A leucine on one of the target's helices marked this site, with an isoleucine, a serine-bearing loop and several acidic side chains for company. The target was a bacterial ferredoxin, and the binder an 85-residue helical minibinder.

Target sequence: MRVEADQPKCVASGQCVLAAPDVFDQDDDGIVVVLDDHPEESMHDDVREAAAICPAAAIRLADK

Starting binder: GPPSPAERRLIARSFRRTNEEALSLVLSSSEPWSFERIRSEYASRFERHLRELGLGGRVSSYEAEFDSFALLAARRNAALLAANQ

In silico complex, binder last:
Amino acid sequence: MRVEADQPKCVASGQCVLAAPDVFDQDDDGIVVVLDDHPEESMHDDVREAAAICPAAAIRLADK
Amino acid sequence: GPPSPAERRLIARSFRRTNEEALSLVLSSSEPWSFERIRSEYASRFERHLRELGLGGRVSSYEAEFDSFALLAARRNAALLAANQ
Repeated sequence: MRVEADQPKCVASGQCVLAAPDVFDQDDDGIVVVLDDHPEESMHDDVREAAAICPAAAIRLADK
Repeated sequence: GPPSPAERRLIARSFRRTNEEALSLVLSSSEPWSFERIRSEYASRFERHLRELGLGGRVSSYEAEFDSFALLAARRNAALLAANQ
């Protein structure tokens, strides 16, 4: 799984950090930062939840 | 219209503060919280934080974010209570 963030879409609400704090963080402006773009399988459910609940659809997931 | 860069930073700070306060409250609870209760608590805190910054007019722009937080927190609350059975 590869994780990407569409930072221009991010509304700085921080729900992705709440869902997957080991994979996502926020910069000083609150914009999402990807800490781990190839998370281990144990984190995949949280990452999928972060992508699914994001109201701006700012998180993209790929199979690689 | 969209918020200025300075307004965005204040809004983001308000989200961060509200996220920390509301999630801690829900996850420390020994009783289940409904989606509606969580959403109401979150929205109330976020509105207060924005009004303190003079940005109360922006509150209505973020109804989807209140729903997203409430869904996440309700799922985490239910999972925690089920694990304690």

No affinity was measured; the structures and outcomes here are all predictions.

That leucine, target Leu18, initially met binder Asn19 from helix 1 and Phe69 and Leu72 from helix 3. Binder Asn19 and Ser68 hydrogen-bonded to the target backbone at Ser13 and Ile53, respectively. Binder Arg75 and Arg76 formed salt bridges with target Glu49, and Arg76 also reached Asp46.

## Round 1

Swapping in F15M+L23F gave a much stronger predicted binder. On helix 1, Met15 lay against target Ser13, as the phenylalanine had. Leu23 had only grazed target Leu18, whereas Phe23 packed against it, plausibly because the larger ring closed a hydrophobic gap. Binder Ser68, Phe69 and Arg76 gained packing with target Pro55, Gln15 and Ala19, respectively, while binder Glu65 left Pro55. Neither edit could be credited alone, and both were carried forward.

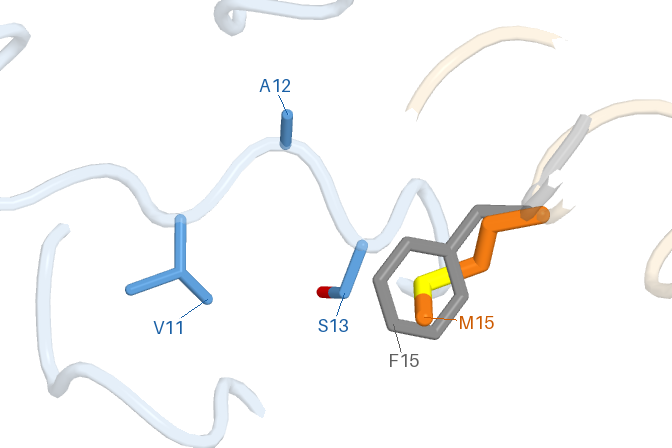
F15M beside target Val11, Ala12 and Ser13, with the old side chain gray, the new one orange and target residues blue. Dashes in these pictures mark polar contacts in a single prediction; some don't hold up in repeat predictions, and the text doesn't count them.

## Round 2

For E65I+F69H+R76F, the prediction was a large loss of affinity. On helix 3, Glu65 had touched target Ser13, Phe69 had covered Gln15 and Leu18, and Arg76 had paired with Asp46 and Glu49. The variant could not be placed reliably and was dropped. Losing the positive charge and putting a polar ring beside Leu18 were both plausible causes.

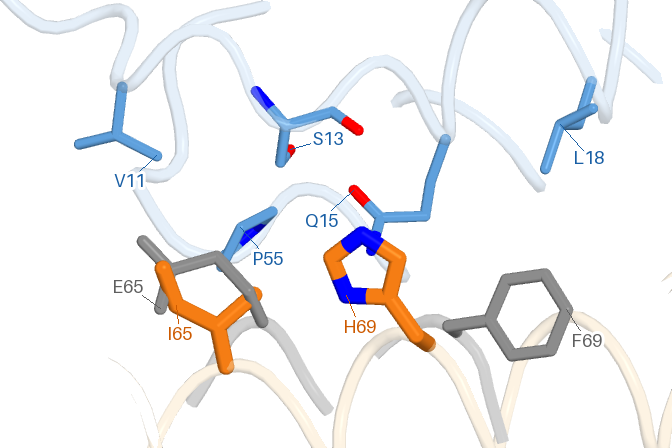
E65I and F69H laid onto the earlier pose, with target Ser13, Gln15 and Leu18.

## Round 3

R13L+F23Y+L71D was predicted to render the binder far less potent than the best design so far. Binder Arg13 had no stable partner, but Phe23 and Leu71 had rested on target Leu18 and Ile53. No convincing complex emerged, perhaps because a hydroxyl and a carboxylate suited those nonpolar neighbours poorly. The edits were discarded.

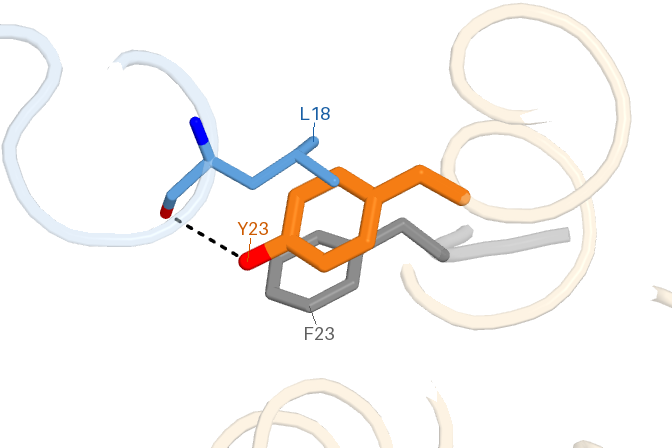
F23Y beside target Leu18.

## Round 4

G57H+E63P pushed computed binding essentially nowhere and was not kept. Neither helix 3 position engaged the target before or after. Elsewhere, binder Leu72 picked up target Gln15, while binder Arg9 lost its packing against Asp29.

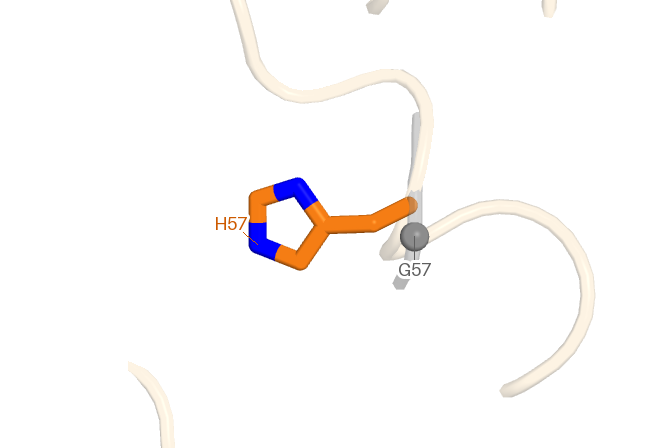
G57H, with no target residue close enough to draw.

## Round 5

The R9Y+F69L variant was modelled as a much weaker binder than the best design so far. Its pose was uncertain, and it was set aside. Tyrosine could not reproduce the salt bridge from Arg9, on helix 1, to target Asp29, and leucine offered less surface than Phe69 had spread over target Gln15 and Leu18. Either could have been responsible.

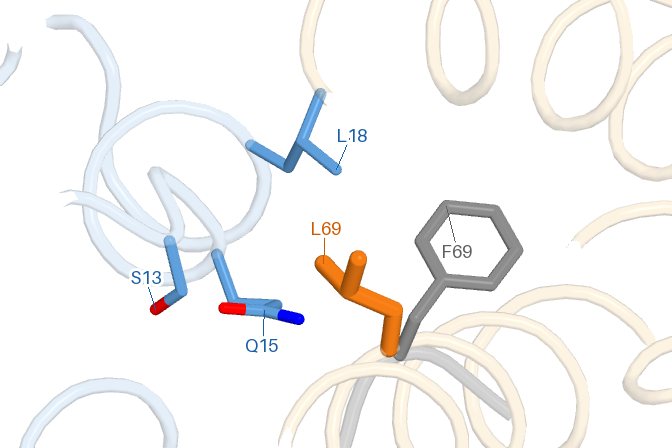
F69L laid onto the earlier pose, with target Ser13, Gln15 and Leu18.

## Round 6

I read R9L+L72I as a large loss for predicted binding. The charge facing target Asp29 was again removed. Binder Leu72 had nestled among target Leu18, Ala19, Glu49 and Ile53, where isoleucine, branching closer to the backbone, may have fitted badly. There was no dependable pose to check this against, and neither edit was retained.

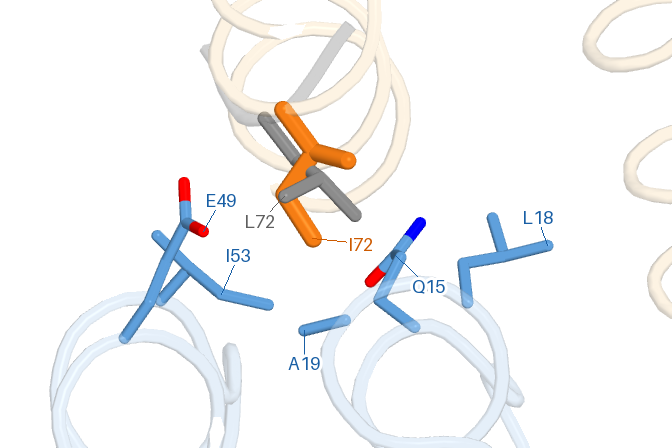
L72I with target Gln15, Leu18, Ala19, Glu49 and Ile53.

## Round 7

With G56A+A74S+L80V swapped in, the binder ended up stronger in the prediction. None of these helix 3 positions held a lasting target contact in either form. Binder Leu72 gained packing against target Gln15, but that had brought no benefit in round 4. Alanine in place of glycine may have steadied the helix, though the contacts did not explain the gain. This became the best design so far.

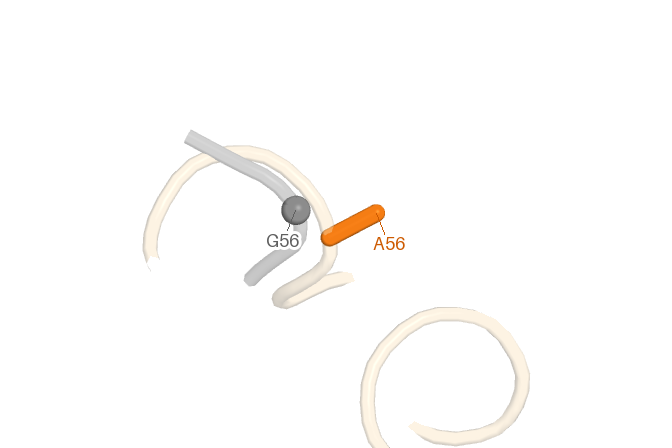
G56A, with no target residue near enough to show.

## Round 8

For S14A+F35Y, the computed outcome was a steep fall in affinity, and the pair was rejected. Binder positions 14, on helix 1, and 35, on helix 2, had no consistent target partner before or after, so the contacts offered no explanation.

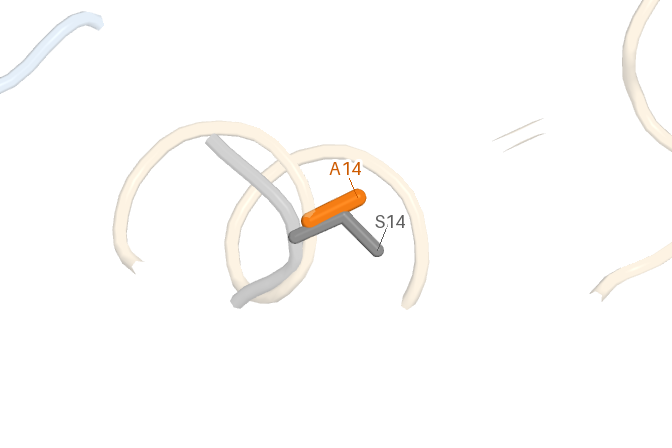
S14A, with no target residue within drawing distance.

## Round 9

S14A+L71E left the binder far less potent in the model than the best design so far. Ala14 stayed off the target, and Glu71 still lay against target Ile53, as leucine had. A charge on that hydrophobic side chain was probably costly, but S14A had also featured in the previous loss, so the cause remained ambiguous. Both were dropped.

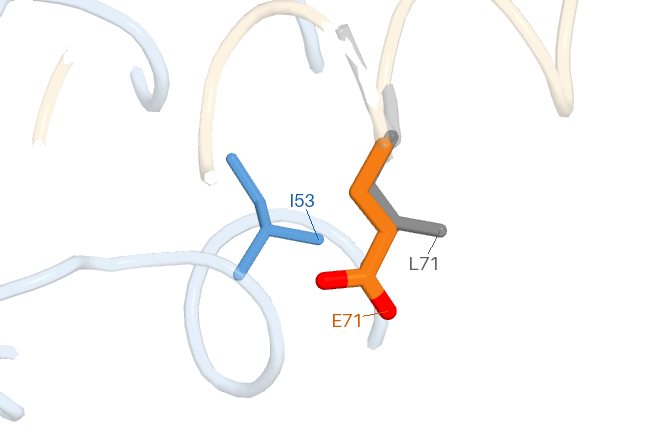
L71E beside target Ile53.

## Round 10

Basically, P32L+E47L left predicted binding where it was. Binder position 32, in a loop, and position 47, on helix 2, stayed outside the interface. Binder Glu65 added a contact with target Val11 to no evident advantage, and the edits were not adopted.

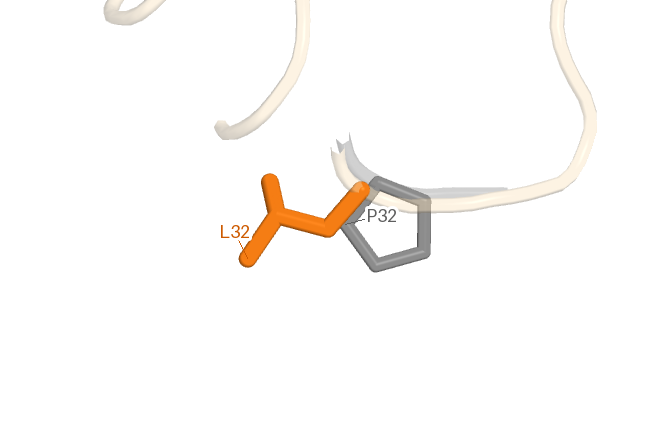
P32L, with no target residue close enough to appear.

## Round 11

The A22L+P32L variant was about level with the best design so far in modelled binding, and was not kept. Neither the helix 1 nor the loop position engaged the target. Binder Glu65 again reached target Val11, while binder Leu71 slipped off Ile53, suggesting that this particular contact was dispensable.

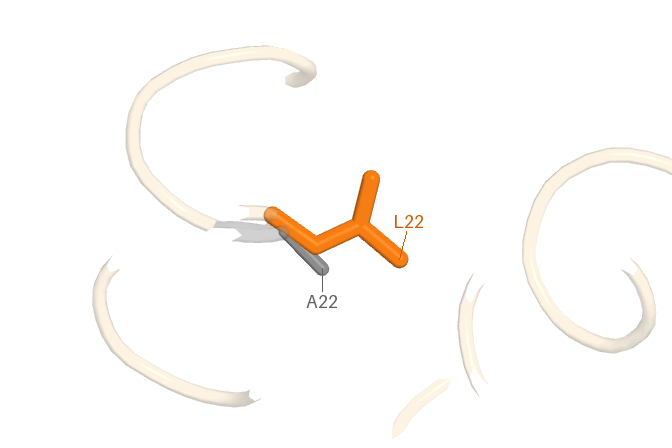
A22L, with no target residue near enough to draw.

## Round 12

As I saw it, L53V+G57H+S61E was a loss for computed binding. These positions on binder helices 2 and 3 made no persistent target contacts, old or new. Binder Leu72 lost its packing against target Gln15, which hinted at an indirect shift of helix 3. The set was discarded.

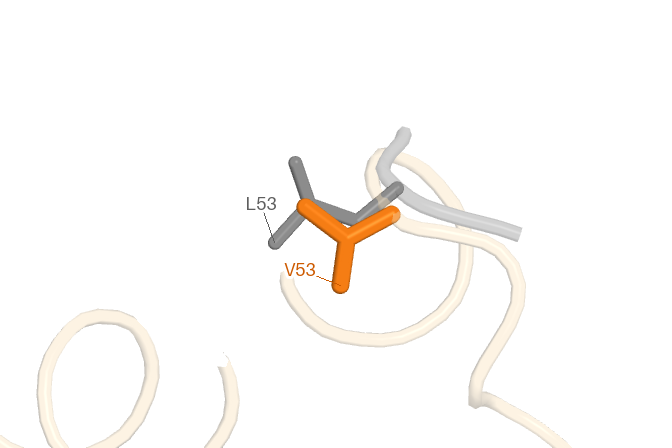
L53V, with no target residue in drawing range.

## Round 13

Swapping in A22L+S30K+L71E gave a much weaker predicted binder, which was dropped. Leu22 and the loop's Lys30 found no regular partner. Glu71 lost the leucine's hold on target Ile53, and binder Leu72 left Gln15. Since round 11 had tolerated both A22L and the loss of that Ile53 contact, I suspected the new charge at 71, although S30K could not be excluded.

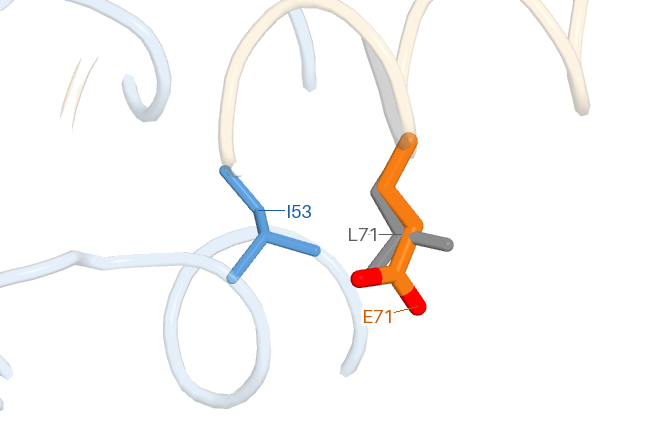
L71E with target Ile53.

## Round 14

For F23W+E65T+L71M, the predicted outcome was a large drop in affinity. Trp23 still covered target Leu18, but Met71 only skimmed Ile53. Thr65 merely brushed the target, lacking Glu65's packing against Ser13 and its backbone hydrogen bond with Gln15. Binder Arg16 traded a salt bridge with target Asp25 for a hydrogen bond to the Asp27 backbone. Helix 3 seemed to have loosened its grip, and the edits were rejected.

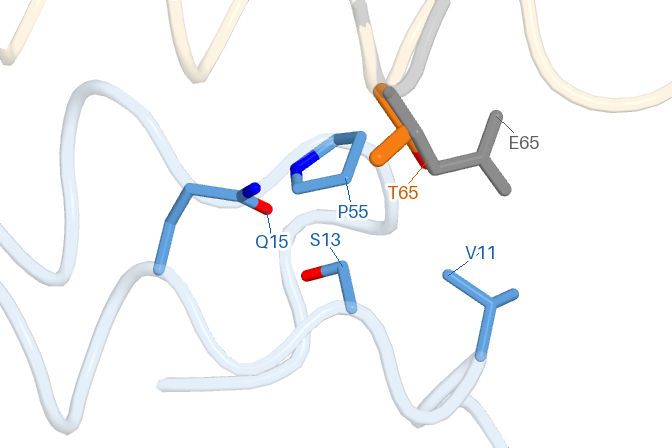
E65T with target Val11, Ser13, Gln15 and Pro55.

## Round 15

F23M+A64D+E65S was expected to make the binder far less potent than the best design so far. Met23 kept contact with target Leu18, and Asp64, like alanine, hardly reached Pro55. Ser65 retained only glancing contacts, perhaps being too short. Binder Asn19 gained a hydrogen bond to target Gln15, but binder Leu72 and Arg76 lost packing against Gln15 and Ala19, respectively. Nothing was carried forward.

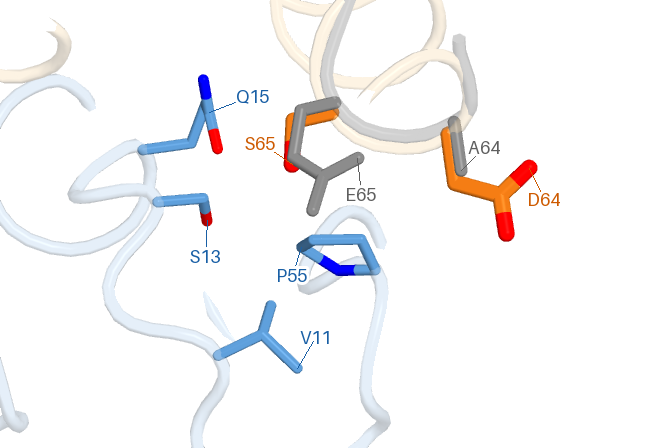
E65S and A64D with target Val11, Ser13, Gln15 and Pro55.

## Round 16

N19D+F23I+E65R pushed modelled binding sharply downward. The variant had no trustworthy pose and was discarded. Aspartate's side chain could not donate a hydrogen bond to the target Ser13 backbone as asparagine's could, isoleucine removed the ring from target Leu18, and arginine reversed the charge at binder position 65. Any of these could have contributed.

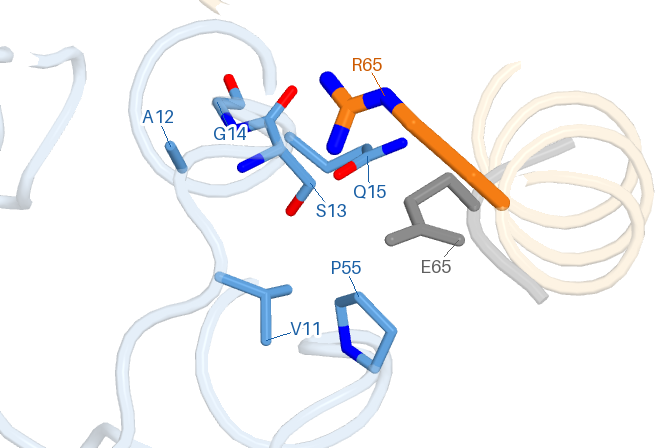
E65R laid onto the earlier pose, with target Val11, Ser13, Gln15 and Pro55.

## The resulting design

The overall best came from round 7, carrying F15M+L23F+G56A+A74S+L80V. It had a confidently modelled interface and far stronger predicted binding than the start.

Final binder: GPPSPAERRLIARSMRRTNEEAFSLVLSSSEPWSFERIRSEYASRFERHLRELGLAGRVSSYEAEFDSFALLASRRNAAVLAANQ

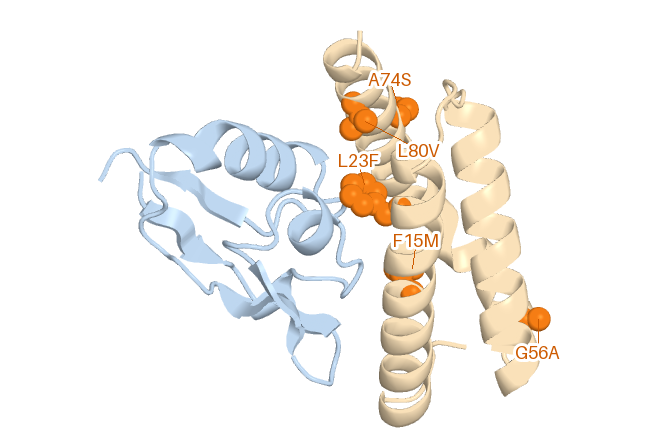
The whole final complex, with the target pale blue, the binder pale orange and side chains that differ from the start as orange spheres.

## What the target wanted

The predictions favored hydrophobic cover for target Leu18, supplied by binder Phe23, Phe69 and Leu72, with Leu71 beside target Ile53. Around this patch, they favored a binder with Met15 and Glu65 against target Ser13, and Asn19 and Ser68 hydrogen-bonding to the target backbone. The acidic rim was met by arginines: binder Arg9 with target Asp29, Arg16 with Asp25, Arg75 with Glu49, and Arg76 with Asp46 and Glu49.

The predictions disfavored every variant that put an acid at binder position 71, replaced Glu65 or Phe69, removed an interface arginine, or carried N19D, L72I or S14A. Because edits always came in groups, these were associations rather than isolated effects. Positions away from the interface also deserved care, since editing them moved computed binding in both directions.